A nanobody against an acidic surface of SasA

The target was a protein from Campylobacterales annotated as the predicted cell-wall-anchored protein SasA (LPXTG motif), and the sequence used may be just one domain of it.

Target sequence: MFENCQNFDQPLDEWDVSSVESMYGMFQHCEYFDQPLDDWDVSSVKDMFCMFDGCKRFNQPLNDWDTSSVENMGCMFRDCSSFNQPLDNWDTSNVAKMGQMFSGCSRFNQNIDRWRISKVREAHSMFSGCDSLARRSRWYPD

The site lay mostly in loops rich in aspartate and serine, including the target's D38, D39, W40, D41, S43, D64, D66, S68, S69 and N89, with D13 and E14 in a helical stretch. The binder was a 113-residue nanobody, numbered sequentially along its chain rather than by an antibody scheme.

Starting nanobody: DVQLQASGGGSVQAGGSLRLSCVASQNILDFPRLGWYRQVPGSQRERVALILKRPILYAGSVEGRFTISRDNAKNSIYLQMNNLKPEDSAVYYCRAKGRRAYWGQGTQVTVSS

The predicted pose of the binder on its target:
């Protein structure tokens, strides 16, 4: 967990994260975090578990991320109550875990029907509390 | 220190085609993010097309009509724009991002109905 979630000297979008393989809990519980990250090269990242868990203000574009190496997205946006950004470009073909990924995302209303879910083994409570979601993804069990 | 020179804009009738070119002063084709953006006055710049390490991404409004490419021998990136519509009118900017972002000057595309 970063103690400097709210006070960075330089824009985070200029950080070189191209060699990072795990962003496990990177901004977890950073309630006011809402900085641009869309330029990050996340192509080496395998683990995004709880990356934005509890980021209540976070609503930055992420649709240009290369997520093709990611295997775990569990709880990634849990309780991101302001989050409502397109994610339909994400390559989810290697993702095994999506449990609680959008749990508590009360404003989330994005179409992710295009996601590949063939390797997903855990997706429990993925949309719990998504009060603004007009329709759950067609691949998600009723 | 990296300079990007964009060209190929112009005026065209709806349904026409243009090809934009962007030549870099240094080798930037190893950069993990190469792309084209566009801006209509009074709006934010919009991502049109990106070449990432693995995927190529397009804005939904241009998918199937625009093709981004690169030519390593010429240190250039291109945007082939087919079946142009009046809503494609904008200033188009090329961009390369390694640690820092470098932008071209922009080239105007005007599509008349």
């Amino acid at each position: 967990m970063f103690e400097n979630c709210q006070n960075f000297d330089q824009p985070l979008d200029e950080w070189d994260v191209s060699s990072v393989e795990s962003m496990y809990g990177m901004f977890q519980h950073c309630e006011y975090f809402d900085q641009p990250l869309d330029d990050w090269d996340v192509s080496s990242v395998k683990d995004m578990f709880c990356m934005f868990d509890g980021c209540k203000r976070f609503n930055q574009p992420l649709n240009d991320w290369d997520t093709s190496s990611v295997e775990n997205m569990g709880c990634m946006f849990r309780d991101c109550s302001s989050f409502n950004q397109p994610l339909d470009n994400w390559d989810t073909s290697n993702v095994a875990k999506m449990g609680q990924m959008f749990s508590g995302c009360s404003r989330f209303n994005q179409n992710i029907d295009r996601w590949r879910i063939s390797k997903v083994r855990e997706a429990h409570s993925m949309f719990s509390g998504c009060d603004s979601l007009a329709r759950r993804s067609r691949w998600y069990p009723d | 220190d990296v300079q990007l020179q964009a060209s190929g804009g112009g005026s065209v009738q709806a349904g026409g085609s243009l090809r934009l070119s962007c030549v870099a002063s240094q080798n930037i084709l190893d950069f993990p993010r190469l792309g084209w953006y566009r801006q209509v006055p009074g709006s934010q710049r919009e991502r049109v097309a990106l070449i990432l390490k693995r995927p190529i991404l397009y804005a939904g409004s241009v998918e199937g009509r625009f093709t981004i490419s690169r030519d390593n021998a010429k240190n250039s990136i291109y945007l082939q724009m087919n079946n142009l519509k009046p809503e494609d009118s904008a200033v188009y900017y090329c961009r390369a991002k390694g640690r820092r972002a470098y932008w071209g000057q922009g080239t105007q595309v005007t599509v008349s109905s």

All structures and outcomes here were computed, with the effect of each change inferred from a predicted interface rather than measured. Each mutant was built on and compared with the working design, the best one up to that point.

1. The first mutant combined P to F at position 32 in CDR1 with L to I at position 50 in CDR2, and the calculation strongly disfavored it. The binder's P32 had rested against the target's D41, and L50 against D64. The mutant could not be placed reliably on the target, so there were no new contacts to explain the loss.

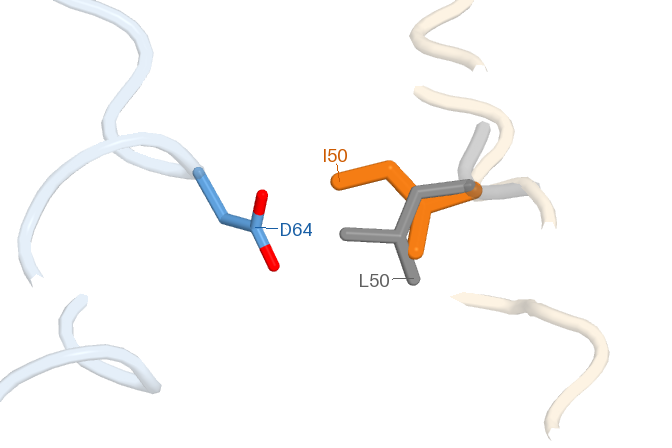
L to I at position 50, overlaid on the earlier pose near the target's D64, with the old side chain gray, the new one orange and target residues blue. Dashes in these pictures mark polar contacts in a single prediction; the description keeps to bonds found in a majority of the models.

2. L to M at position 57 in CDR2, with R to Y at position 99 in CDR3, gave a large predicted loss. The binder's L57 had lain against the target's D64 and N89, while R99 only grazed E14. No dependable complex emerged. Methionine may have fitted less well than branched leucine, but the pair also removed a positive charge near an acidic surface.

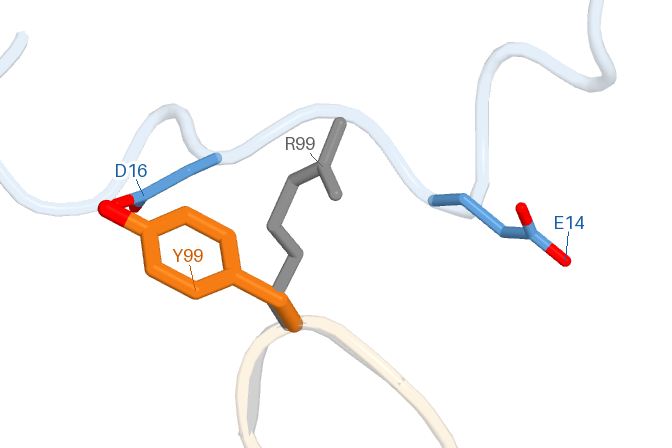
R to Y at position 99, overlaid on the earlier pose near the target's E14 and D16.

3. Two neighboring CDR2 edits, R to Q at position 54 and P to A at position 55, were expected to reduce affinity sharply. The binder's R54 had hydrogen-bonded to the target's S68 and S69, and P55 had sat against D66. The new binding mode was uncertain. Glutamine is shorter than arginine and uncharged, and alanine lacks proline's rigid ring, so both reach and loop shape may have suffered.

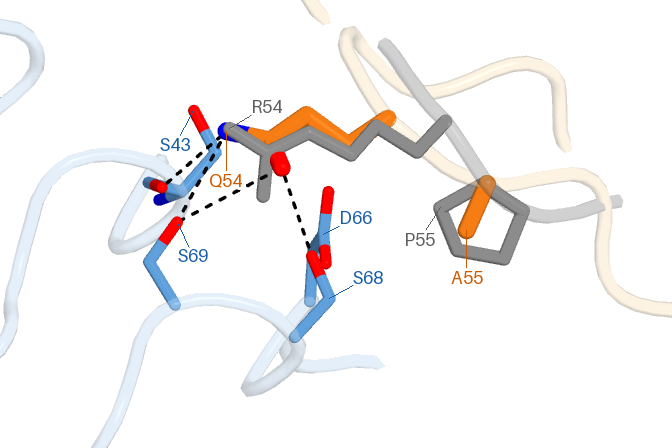
R to Q at position 54 and P to A at position 55, with the target's S43, D66, S68 and S69.

4. L to F at position 57 and R to Q at position 99 were heavily disfavored. The binder again gave up the leucine lying on the target's D64 and N89 and the arginine near E14, and again found no convincing placement. Two different hydrophobic replacements hinted that leucine's shape mattered, although both had come with the loss of R99.

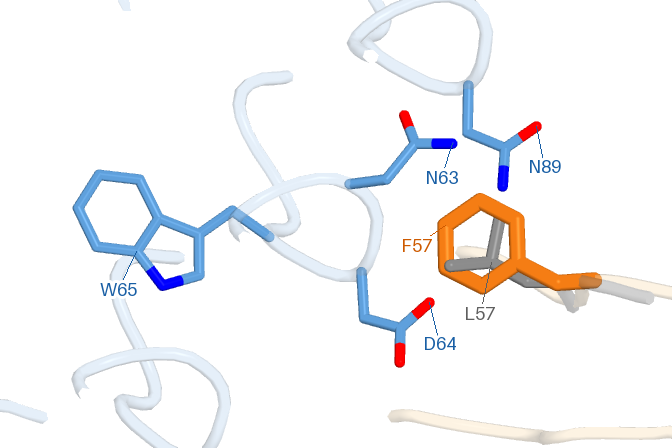
L to F at position 57, with the target's N63, D64, W65 and N89.

5. For R to N at position 33 in CDR1 and K to I at position 97 in CDR3, the predicted loss was large. The binder's R33 had formed salt bridges with the target's D39 and D64 and hydrogen bonds to the backbone of D38 and D64. K97 had bonded to the backbone of D13 and leaned on D39. No reliable structure resulted, plausibly because two long, positive side chains had been removed from among the aspartates.

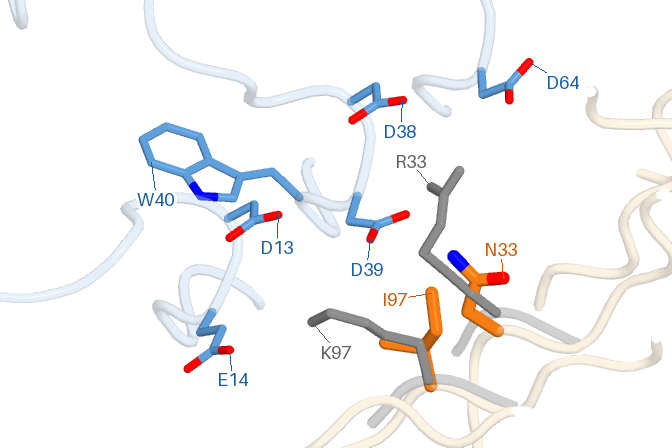
R to N at position 33 and K to I at position 97, overlaid on the earlier pose near the target's D13, D38, D39 and D64.

6. The calculation came down firmly against L to F at position 52 in CDR2 with K to R at position 97. The binder's L52 had only brushed the target's D64 and D66, and arginine preserved the charge that K97 held near D13 and D39. Both side chains grew, so crowding was possible, but the complex was too uncertain to show a cause.

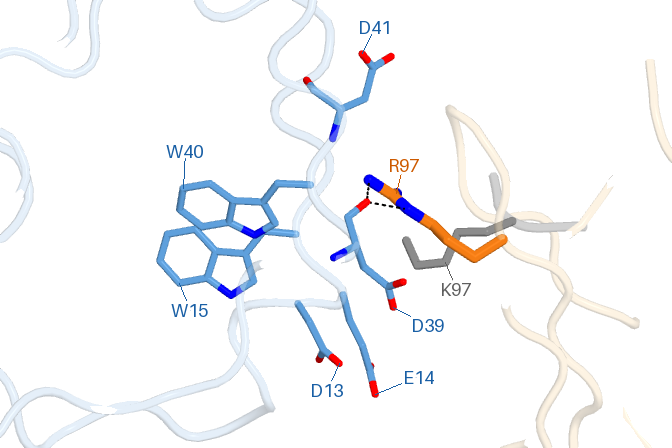
K to R at position 97, with the target's D13, D39, W40 and D41.

7. L to S at position 29 and P to F at position 32, both in CDR1, gave a predicted gain. The binder's F32 lay against the target's W40 as well as D41, where proline had reached only D41, so the larger ring plausibly added useful packing. Neither residue at position 29 made a lasting contact, though serine could have influenced the loop. F32 had also been in mutant 1, so its effect could not be judged apart from its partner. Both edits entered the working design.

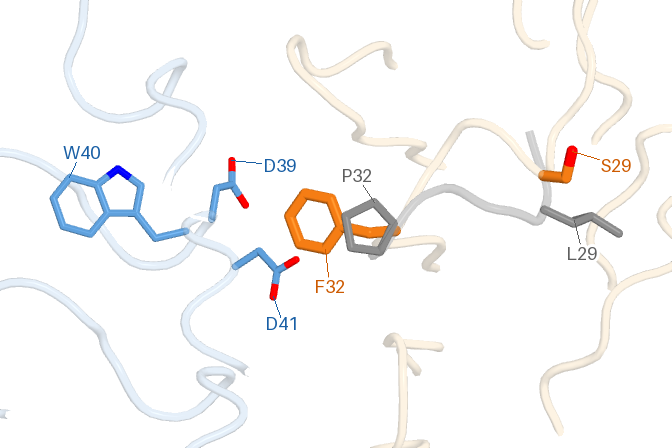
P to F at position 32 and L to S at position 29, with the target's D39, W40 and D41.

8. P to M at position 55 with R to K at position 99 was disfavored. The binder's M55 still lay against the target's D66, and K99 stayed at the fringe near E14 and D16. Next to position 55, however, R54 lost a salt bridge to D66 that it had made in the working design. Proline may have been holding that arginine in place.

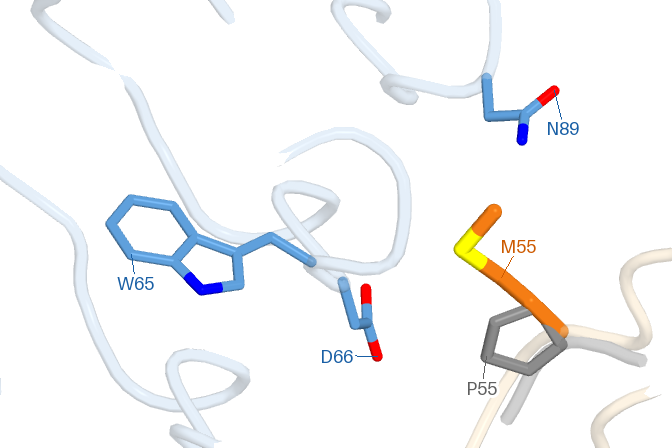
P to M at position 55, with the target's W65, D66 and N89.

9. A large predicted loss followed L to G at position 52 and R to K at position 99, and the nanobody had no clear placement. Its L52 had made only glancing contact with the target's D64, and R99 with Q10, E14 and D16. Since the complex had held together with K99 in mutant 8, suspicion fell on glycine, which may have loosened CDR2.

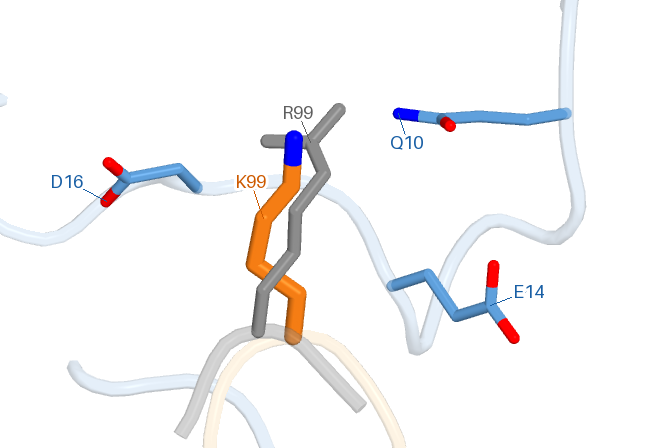
R to K at position 99, overlaid on the earlier pose near the target's Q10, E14 and D16.

10. L to F at position 52 together with K to V at position 53 was expected to weaken binding considerably. The binder's K53 had lain along the target's D41 and formed a salt bridge with it, which short, neutral valine cannot do. The modelled complex was unreliable, and F52, beside D64, may have shared the blame.

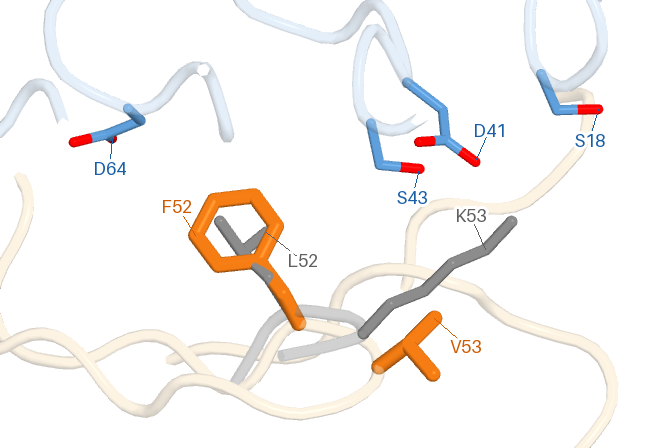
K to V at position 53 and L to F at position 52, overlaid on the earlier pose near the target's D41, S43 and D64.

11. The calculation favored R to K at position 33 with R to F at position 99. In the working design, the binder's R33 had bonded to the backbone of the target's D38 and formed a salt bridge with D39. K33 kept both, packed less against D39 and added a salt bridge to D64. F99 only skimmed E14 and D16. Lysine's position between two carboxylates was the likelier source of the gain, though it was not tested alone. Both edits were carried forward.

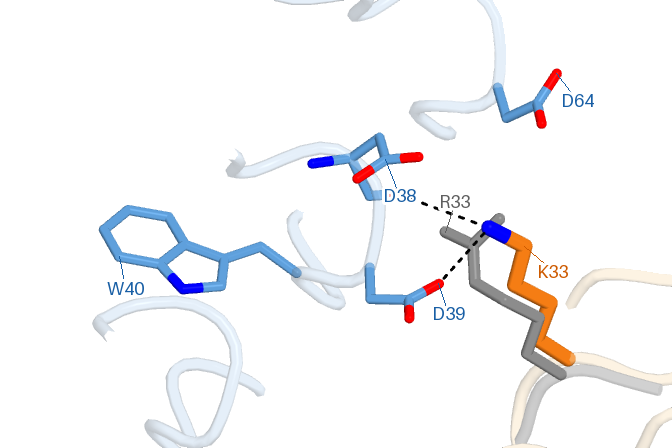
R to K at position 33, with the target's D38, D39, W40 and D64.

12. F to Y at position 32 and K to R at position 97 produced a predicted loss. The binder's Y32 stayed on the target's W40 and D41 and added a hydrogen bond to the backbone of D39. R97 bonded to the backbone of D13 and formed a salt bridge with D39, against which lysine had simply rested. These contacts did not explain the result, a reminder that extra polar bonds need not improve a design.

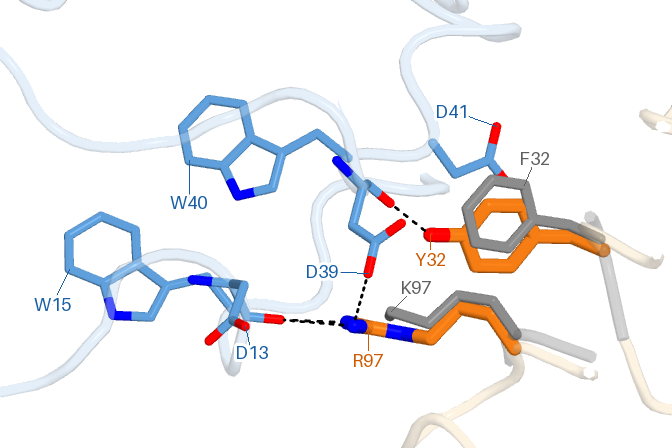
F to Y at position 32 and K to R at position 97, with the target's D13, D39, W40 and D41.

13. L to Y at position 52 plus P to N at position 55 was strongly disfavored. The binder's L52 had been in light contact with the target's D64 and D66, and P55 had rested on D66. No trustworthy arrangement was found. As with the earlier replacements at these positions, a disturbed CDR2 shape was a reasonable guess.

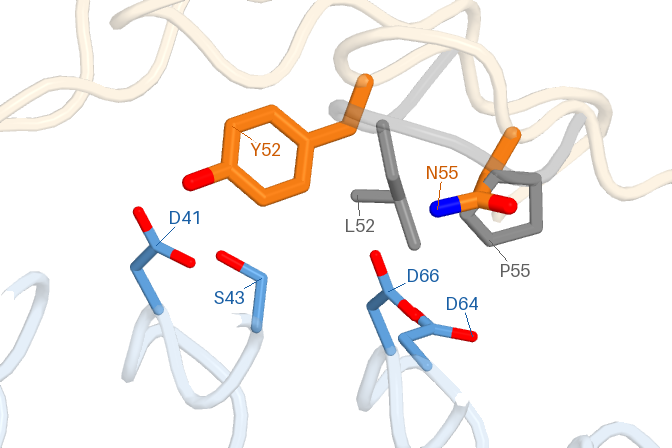
L to Y at position 52 and P to N at position 55, overlaid on the earlier pose near the target's D64 and D66.

14. With L to Q at position 50 and K to F at position 53, predicted affinity fell steeply. The edits put a polar amide where the binder's leucine had met the target's D64, and removed the charge that paired with D41. The complex was left unresolved. Like mutant 10, it was consistent with D41 needing a positive partner.

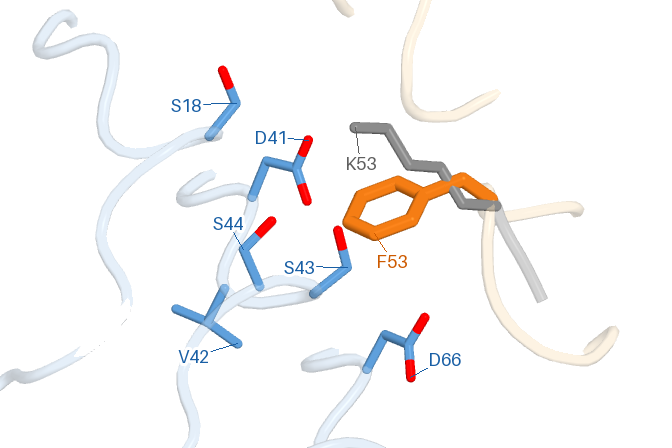
K to F at position 53, overlaid on the earlier pose near the target's S18, D41 and S43.

15. L to I at position 50 and F to R at position 99 were expected to enhance affinity. The binder's I50 lay against the target's D64 as leucine had, the restored R99 lightly touched D13 and E14, and K97 regained its hydrogen bond to the backbone of D13. The added charge may have helped CDR3 settle, though the two edits could not be separated. I50 and F32, disfavored as a pair in mutant 1, now coexisted in a different background. Both edits joined the working design.

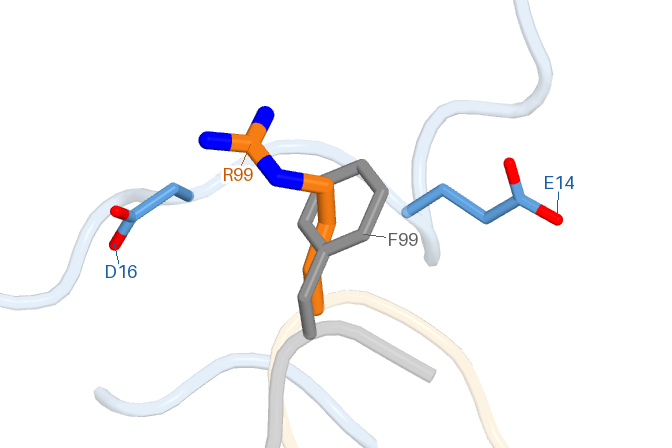
F to R at position 99, with the target's E14 and D16.

16. L to A at position 57, paired with R to K at position 100 in CDR3, brought a large predicted loss. The binder's A57 no longer reached the target's D64 and hardly met N89. R100 had packed against E14 and formed a salt bridge with it, whereas K100 made no lasting contact. The binder's K53 gained a hydrogen bond to S43, but R54 lost its links to the S43 backbone and D66, and K97 its bond to D13. Shortening the two side chains apparently unsettled the wider interface.

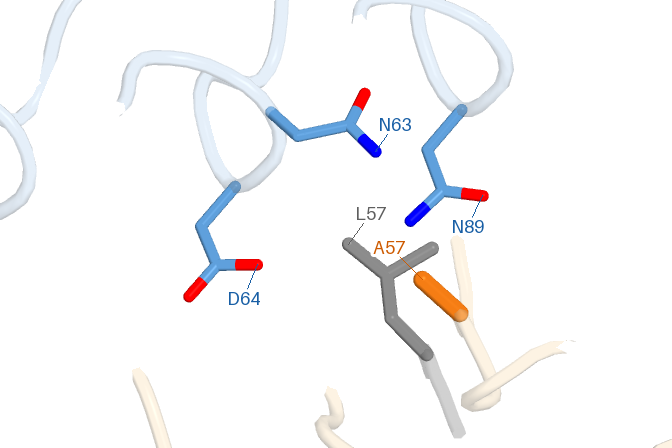
L to A at position 57, with the target's N63, D64 and N89.

17. L to R at position 52 with R to H at position 100 was disfavored by a wide margin. The binder's R52 bonded to the backbone of the target's D64 and W65 and lay against D66, while P55 lost its contact there. H100 made a hydrogen bond to E14 in place of arginine's packing and salt bridge, and R99 gained a bond to Q10. The new bonds seemingly could not offset a displaced proline and a weaker partner for E14.

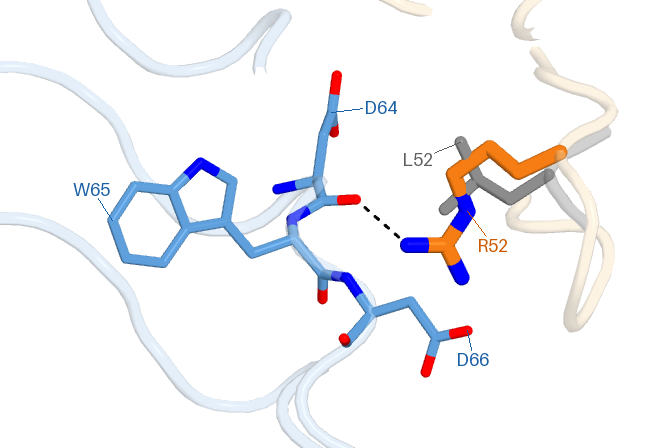
L to R at position 52, with the target's D64, W65 and D66.

The best design overall was mutant 15, a large predicted gain over the start with a confidently modelled interface. Its net edits were L to S at position 29, P to F at position 32, R to K at position 33 and L to I at position 50.

Final nanobody: DVQLQASGGGSVQAGGSLRLSCVASQNISDFFKLGWYRQVPGSQRERVAIILKRPILYAGSVEGRFTISRDNAKNSIYLQMNNLKPEDSAVYYCRAKGRRAYWGQGTQVTVSS

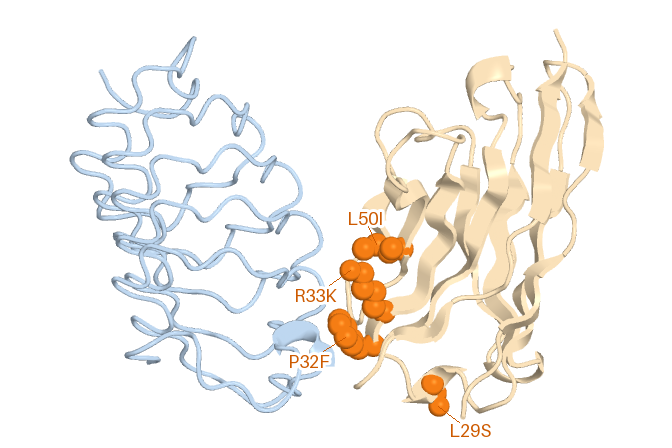
The whole final complex, with the target pale blue, the binder pale orange and the side chains that differ from the start as orange spheres.

For this target, the predictions favor positive side chains spread across the acidic surface. In the best design, the binder's K33 bridged the target's D39 and D64, supported by R95 at D39 and the framework's R47 at D64, neither of which was varied. K53 paired with D41, R54 reached D66 and the nearby serines, K97 bonded to the backbone of D13, and R100 paired with E14. Lysine and arginine did not appear interchangeable: the favored design had lysine at positions 33 and 97 and arginine at 100.

Between the charges, the predictions favor nonpolar side chains of particular shapes: the binder's F32 on the target's W40 and D41, I50 on D64, P55 on D66, and L57 on D64 and N89. They argue against neutralizing positions 33, 53, 54 or 97, shortening R100, or replacing P55, L57 or even the lightly contacting L52. Because every mutant carried two edits, these preferences are inferences from pairs, and whether any of the designs really binds remains unknown.